# Nanobody recognition of an actinomycete phosphotransferase

The target was a phosphotransferase from Actinomycetes.

Target sequence: MWHNDAATTWRIGPASAPLRYLKVARPPGAVLGGALDLAGEARRLRWIGDRLPVPEVLAVGPVPDGAGQWMLTAALPGTHAIAPAHRERPEQTVATLGTALRRFHDTLPVAECPWTWSPAEQAVDHPDHRVRELAATAPAVAPRDRVVCCGDACAPNVLLDAEGHLVGYVDLGDLGVGDRWADLAVALLSLGWNYGHGWDRTYLEAYGIDPDPERISFHQTLHQLT

Starting nanobody, numbered sequentially along its chain: QVKLQESGGGLVQPGGSLRLSCASSVPISSFVVMGWYRQAPGKQRELVAGIFTTGFAIYADSVKGRFTISRDDAKNTVFLQMNSLTTEDTAVYYCNALEIRGGRKTDYWGQGTQVTVSS

In silico complex, binder last:
């Protein structure tokens, strides 16, 4: 079983081969600000469909007492990219993560995606004025950099098999059309947290893009503030 | 203990200029963002300007084009150049620094320096 402040995730089935995942979002004071929108995540997963390997949504609904949401998905095999086996081969794992994000961005059709992701939208009601002002100064998005962002491109949100190959993508509740550098900047921060420093070049080469230090710095700074 | 010391406030005529300084007792590279807030009598404290470790600067709309924030890491100091001052800029100006350590956010504040714009 897995749990954080905003949601609890349950594994259903044998521990070695789970068949389902149940996610329940029931934060204290759900009326005041349910942070997770599981119905929104379910819509995003269904929109992706079979274009990319993502969990199949089996059902979603309100918690019976009305103070939250739940989502049931089919399990994907494999383990999170930060599992010990994958961290023992960091060069291979980091390169696979870069390739995986490139596939995500190249596969999903911008013109058909009904959601947007932008710094301004993410910051609009943030209580810290510095966050709102920084978000308002976001660099313009070049047309070629407009992609469907996954919204939280951290290493734990990618599943790999025992050989270290991509199995699928999870935690897509913030998916929307935005700047590829928003996903890339967060991905690079996640590398530092999980594999140590010095992996940015490996990731960006596998993704197939030259670094843009200004956009990396902007999106990393915004992420740390939020 | 982190200490922030403002200087450079004072009395100035409309259209004039002032330069505020904020000296830090620790390296300013320790902070994600440093900057200036101001509070006029009877009003809430408001953001004036901020500068990030990367050198990126932000400004409130009311001061854009007139104020410039800068940092000197060797001197552990952040500066606010204030040009084309008006009476509406009269306030106590506070230095602020934000530290993020392990996800924990801590704001440090200076004691404030008075800026008065009066003919």
């Amino acid at each position: 079983m897995w749990h954080n402040d905003a949601a609890t995730t349950w594994r259903i089935g044998p521990a070695s081969a789970p068949l389902r995942y149940l996610k329940v979002a029931r934060p204290p004071g759900a009326v005041l600000g349910g942070a997770l929108d599981l119905a929104g995540e379910a819509r995003r997963l269904r929109w992706i469909g079979d274009r990319l390997p993502v969990p199949e949504v089996l059902a979603v609904g309100p918690v019976p007492d009305g103070a939250g949401q739940w989502m049931l998905t089919a399990a994907l095999p494999g383990t999170h990219a930060i599992a010990p086996a994958h961290r023992e081969r960091p060069e291979q794992t980091v390169a696979t993560l870069g390739t995986a994000l490139r596939r995500f961005h190249d596969t999903l059709p911008v013109a058909e995606c009904p959601w947007t992701w932008s710094p301004a939208e993410q910051a609009v009601d943030h209580p810290d004025h510095r966050v709102r002002e920084l978000a308002a100064t976001a660099p313009a998005v070049a047309p070629r950099d407009r992609v469907v962002c996954c919204g939280d491109a951290c290493a734990p949100n990618v599943l790999l098999d025992a050989e270290g190959h991509l199995v699928g993508y999870v935690d897509l509740g913030d998916l929307g059309v935005g700047d590829r550098w928003a996903d890339l900047a967060v991905a690079l921060l996640s590398l530092g947290w999980n594999y140590g420093h010095g992996w940015d070049r490996t990731y960006l080469e596998a993704y197939g893009i030259d670094p843009d230090p200004e956009r990396i710095s902007f999106h990393q700074t915004l992420h740390q503030l939020t | 203990q982190v200490k922030l010391q403002e200087s450079g406030g004072g009395l100035v005529q409309p259209g004039g200029s002032l330069r505020l300084s904020c000296a830090s007792s620790v390296p300013i590279s320790s902070f994600v963002v440093m900057g200036w807030y101001r509070q006029a009598p009877g009003k809430q404290r408001e953001l004036v300007a901020g500068i990030f470790t990367t050198g990126f600067a932000i400004y409130a709309d009311s001061v854009k084009g007139r104020f410039t924030i800068s940092r000197d890491d060797a001197k552990n100091t952040v500066f606010l150049q204030m040009n084309s001052l008006t009476t509406e800029d009269t306030a106590v100006y506070y230095c602020n620094a934000l530290e993020i350590r392990g996800g924990r956010k801590t704001d440090y504040w200076g004691q404030g320096t008075q800026v008065t714009v009066s003919s």

All structures and binding effects described here were predicted by computation, and none was measured.

## CDR1 and CDR3

The first trial combined Val32→Ile and Val33→Phe in CDR1. Val32 had only grazed the target's Thr221 and Leu225, and Val33 its Arg130. The pair was predicted to be beneficial, and the variant became the template, the best design so far and the basis for further substitutions. Ile32 and Phe33 packed against those same residues, suggesting that the larger side chains filled gaps, though their contributions were not separated. Nearby, the binder's Tyr37 shifted its hydrogen bond from target Arg130 to His129.

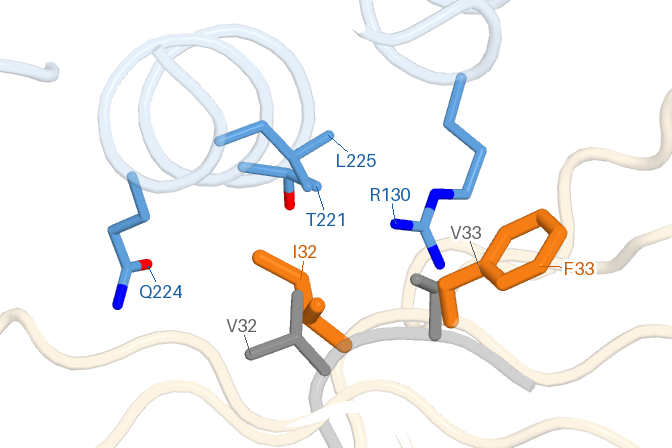
Val32→Ile and Val33→Phe, with old side chains in gray, new ones in orange, and target Arg130, Thr221, Gln224 and Leu225 in blue. Each close-up shows one of several predicted models, with close polar atoms joined by dashes; the text goes by what most predictions agree on, which may be fewer bonds.

In CDR3, Lys105→Phe replaced a lysine that lay against target Leu225 and hydrogen-bonded to its backbone. The predicted effect was negative. Phe105 touched the target's His126, Asp128, Val131 and Leu225, but this broader packing apparently could not offset the lost hydrogen bond and the separation of binder Ile100 from target Gln224.

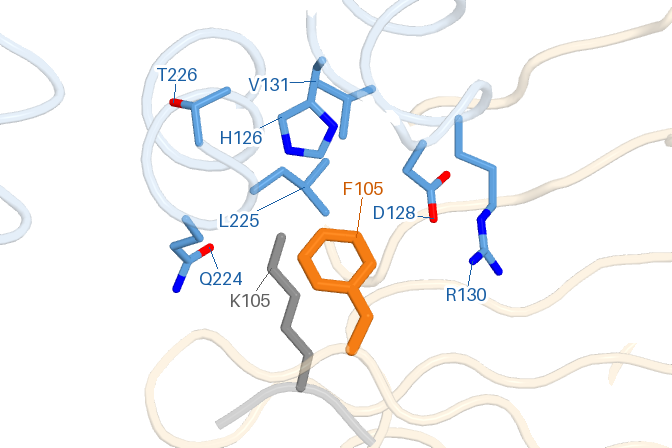
Lys105→Phe beside target His126, Asp128, Val131 and Leu225.

Ile100, which rested on target Gln224 and Leu225 in the template, was examined with Ile100→Phe. This substitution was predicted to be deleterious. The ring reached only Gln224 and may have fitted the site less well than an aliphatic chain.

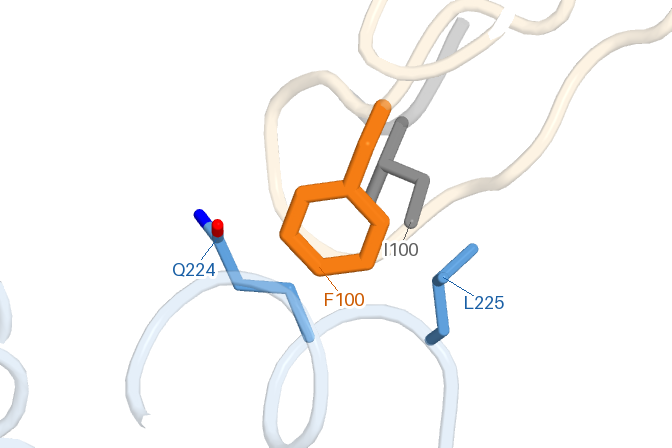
Ile100→Phe beside target Gln224 and Leu225.

The next trial paired Ile100→Phe with Leu98→Phe, at a leucine that lay against target Arg130. The predicted effect was strongly negative, and the nanobody could not be placed reliably on the target. Crowding near Arg130 was one possible cause.

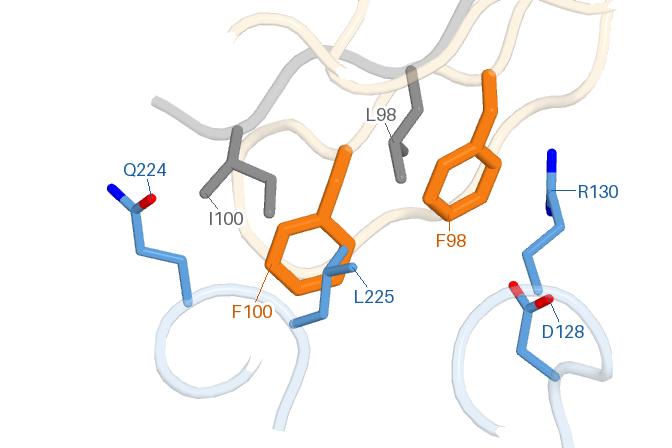
Leu98→Phe and Ile100→Phe with target Asp128, Arg130, Gln224 and Leu225.

## Around target Arg130 and Leu225

Phe33→Tyr and Phe52→Trp altered two rings that touched target Arg130, with Phe52 of CDR2 also meeting Leu134 and Leu225. Together they were predicted to be deleterious. Both new rings kept these partners and Trp52 added target Thr221, so the contacts did not explain the result.

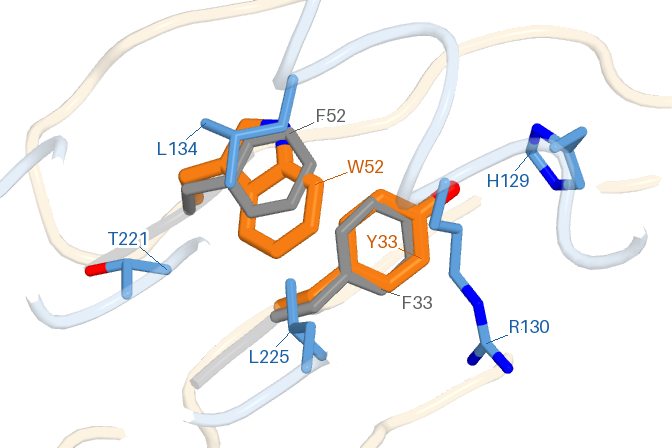
Phe33→Tyr and Phe52→Trp with target Arg130, Leu134, Thr221 and Leu225.

Asn96→Tyr and Lys105→Ser changed CDR3 residues that hydrogen-bonded to target Arg130 and the Leu225 backbone, respectively. The combination was predicted to be strongly deleterious, and no dependable binding geometry emerged. Tyrosine may have been too bulky for its site, or serine too short to reach the backbone.

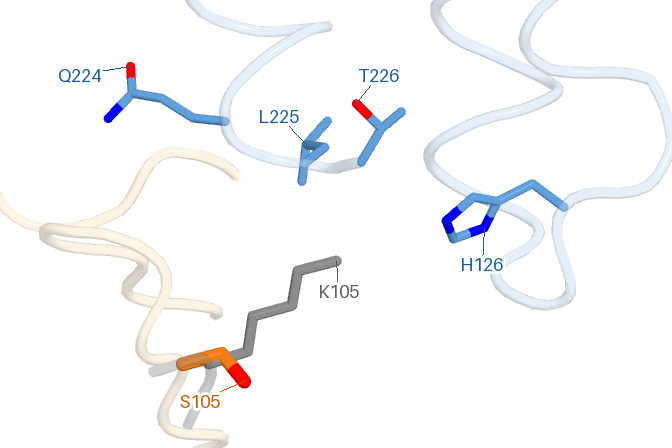
Lys105→Ser, overlaid on the template's pose, near target His126, Gln224, Leu225 and Thr226.

The two rings on target Arg130 were varied again with Phe33→Met and Phe52→Tyr. Their predicted effect was strongly negative. The modelled complex was too uncertain to assign contacts, but a flexible chain at 33 or a poorly accommodated hydroxyl at 52 could have disturbed the packing.

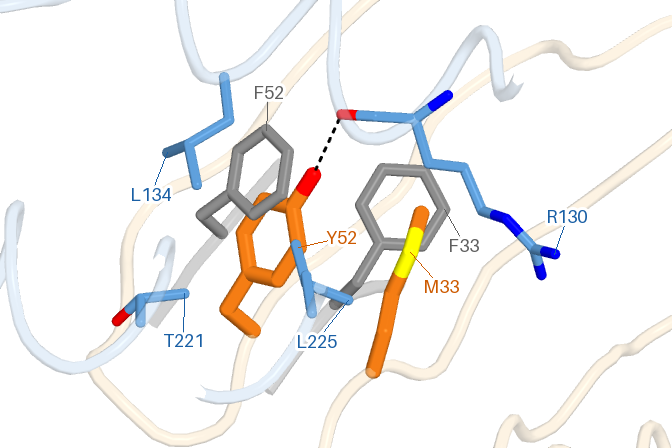
Phe33→Met and Phe52→Tyr with target Arg130, Leu134, Thr221 and Leu225.

Ile32→Val and Lys105→Pro involved two neighbours of target Leu225, of which Ile32 also touched Thr221. This pair was predicted to be strongly deleterious. Val32 merely brushed target Gln224 and Leu225, while Pro105 made no lasting contact. The combined loss of packing and of the lysine's hydrogen bond probably accounted for the decline.

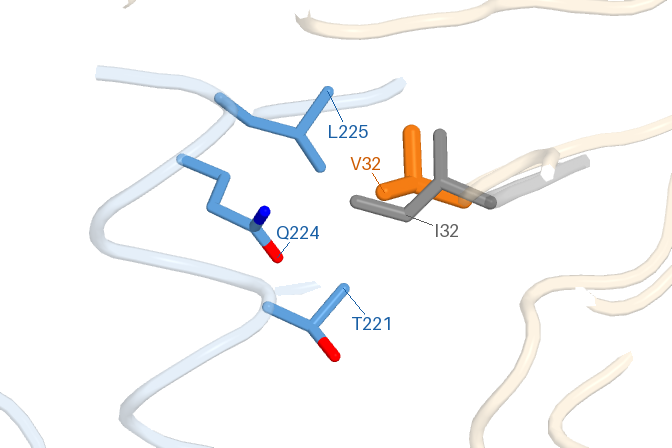
Ile32→Val beside target Thr221, Gln224 and Leu225.

## CDR2 and CDR3 along the target helices

In CDR2, Phe56→Ser and Ile58→Asp replaced side chains resting on target Thr137 and Glu133, respectively. The predicted effect was strongly negative, leaving no reliable model of the complex. Repulsion between Asp58 and the target's Glu133 was a plausible contributor, although neither substitution was tested alone.

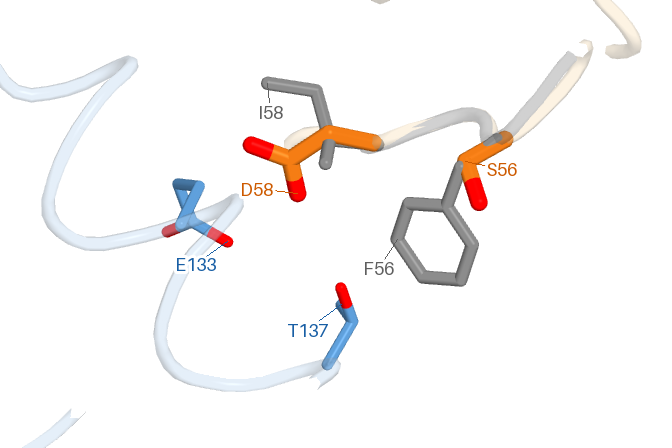
Phe56→Ser and Ile58→Asp, overlaid on the template's pose, near target Glu133 and Thr137.

Ile100→Leu moved the branch point of the CDR3 side chain touching target Gln224 and Leu225. It was predicted to be neutral, and the template kept isoleucine. Leu100 touched only Gln224, while binder Phe56 moved from target Thr137 to Phe218. Since leucine and phenylalanine at 100 both gave up Leu225, the earlier penalty more likely reflected the ring's shape or bulk than that lost contact.

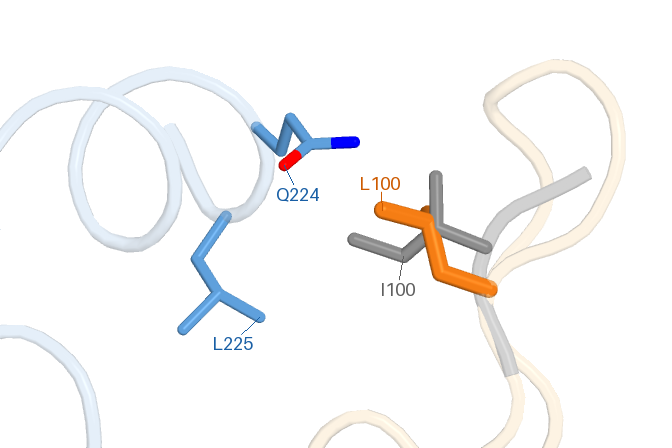
Ile100→Leu beside target Gln224 and Leu225.

Phe56→Asn exchanged the ring lying on target Thr137 for a small amide. The predicted effect was positive, and Asn56 entered the template. It hydrogen-bonded to Thr137 and packed against target Leu134, suggesting that the threonine hydroxyl was better served by a polar partner.

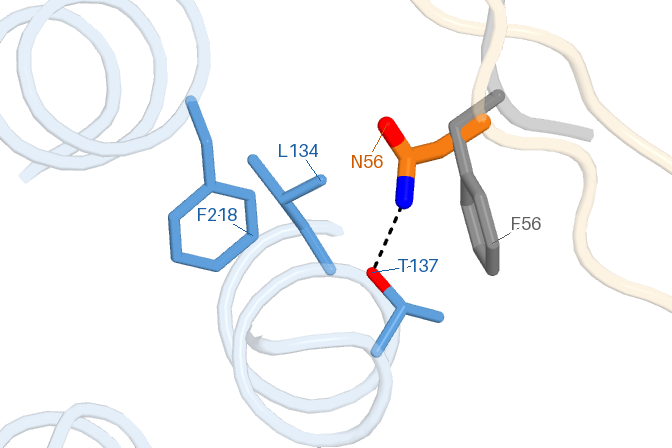
Phe56→Asn with target Leu134, Thr137 and Phe218.

Asp107→Asn removed the charge from a CDR3 residue that formed a salt bridge with target Arg130. The substitution was predicted to be strongly deleterious, and the nanobody had no well-defined placement. Because asparagine is nearly the same size as aspartate, the charge itself appeared to be what mattered.

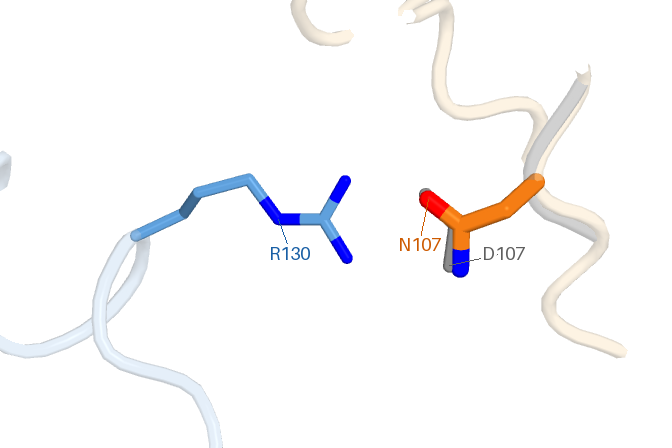
Asp107→Asn, overlaid on the template's pose, beside target Arg130.

Thr53→Ser and Thr54→Ile were tried together in CDR2. Thr53 had scarcely reached target Thr221, whereas Thr54 sat against Ser217 and Thr221. The pair was predicted to be beneficial, and both joined the template. Ser53 remained peripheral, but Ile54 kept its partners and added target Phe218. That hydrophobic contact was a likely source of the gain, though a contribution from Ser53 could not be excluded.

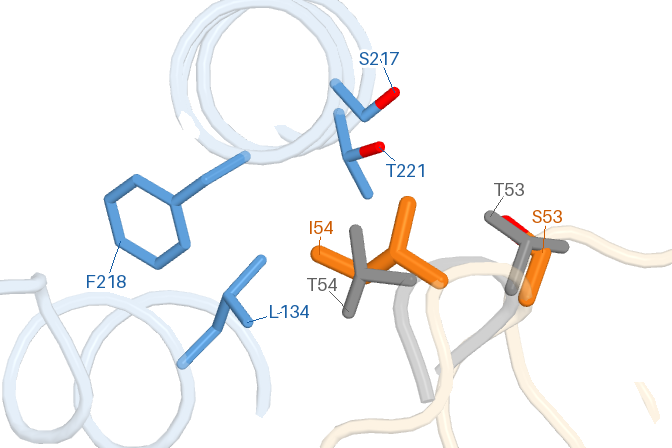
Thr53→Ser and Thr54→Ile with target Leu134, Ser217, Phe218 and Thr221.

Ile54→Asn and Asp107→Met changed both the residue on that helical patch and the salt-bridge partner of target Arg130. The predicted effect was strongly negative, with no trustworthy bound arrangement. Losing the charge may have sufficed, as with Asp107→Asn, so the effect of Asn54 remained unknown.

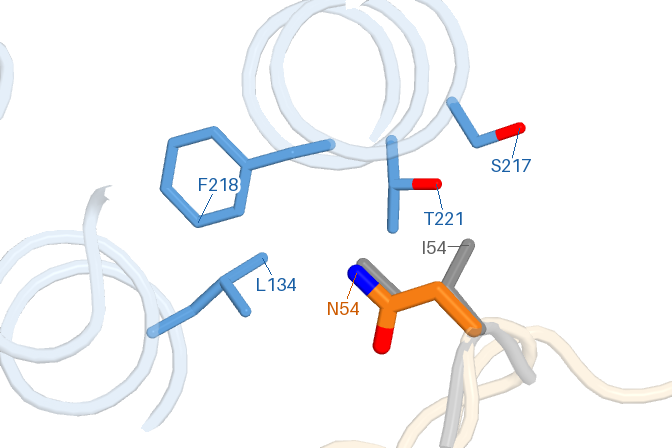
Ile54→Asn, overlaid on the template's pose, near target Leu134, Ser217, Phe218 and Thr221.

## The side chain of target Arg130

Phe33→Gln and Asn96→Glu replaced a ring that packed against target Arg130 and an amide that hydrogen-bonded to it. The combination was predicted to be deleterious. Gln33 formed a hydrogen bond and Glu96 a salt bridge with the arginine, which binder Ile58 now also touched. However, binder Leu98 lost contact with it, and binder Tyr37 lost its hydrogen bond to target His129. The new polar interactions perhaps failed to repay these losses and the cost of shedding water.

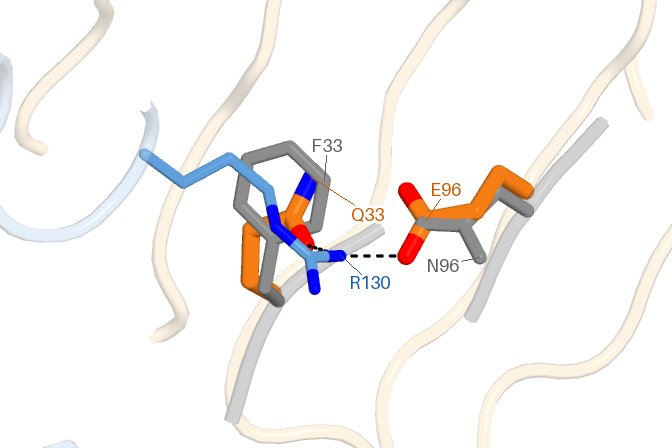
Phe33→Gln and Asn96→Glu around target Arg130.

## The interface as a whole

The best design carried Val32→Ile, Val33→Phe, Thr53→Ser, Thr54→Ile and Phe56→Asn. It was predicted to be far better than the starting nanobody, and its interface was modelled with confidence.

Final sequence: QVKLQESGGGLVQPGGSLRLSCASSVPISSFIFMGWYRQAPGKQRELVAGIFSIGNAIYADSVKGRFTISRDDAKNTVFLQMNSLTTEDTAVYYCNALEIRGGRKTDYWGQGTQVTVSS

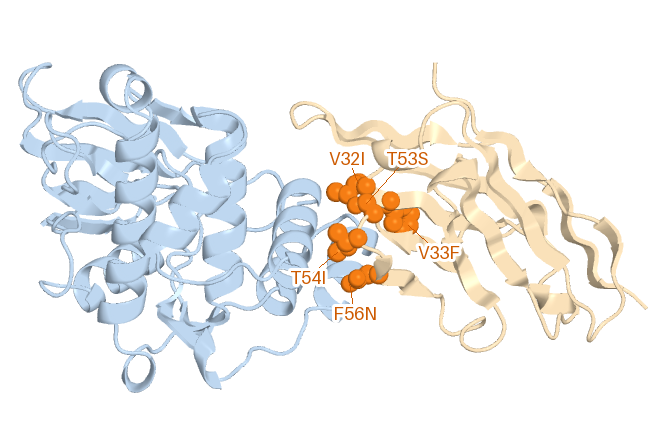
The final complex, with the target in pale blue, the nanobody in pale orange and the substituted side chains as orange spheres.

The predictions favored a binder that met target Arg130 with both charge and packing: a carboxylate at 107, a hydrogen-bonding amide at 96, and the nonpolar Phe33, Phe52 and Leu98. Along the target helix from Ser217 to Leu225, they favored aliphatic side chains at binder positions 32, 54 and 100, with Lys105 reaching the backbone. Target Thr137 was best matched by the small polar Asn56, and target His129 was met by the framework's Tyr37 and Leu47.

The clearest changes to avoid were neutralizing Asp107 and placing phenylalanine at 100 or 105. On the weaker evidence of paired substitutions, the predictions also disfavored aromatic rings at 96 or 98, an acid at 58 facing target Glu133, and the replacements tried for the binder's Phe33 and Phe52.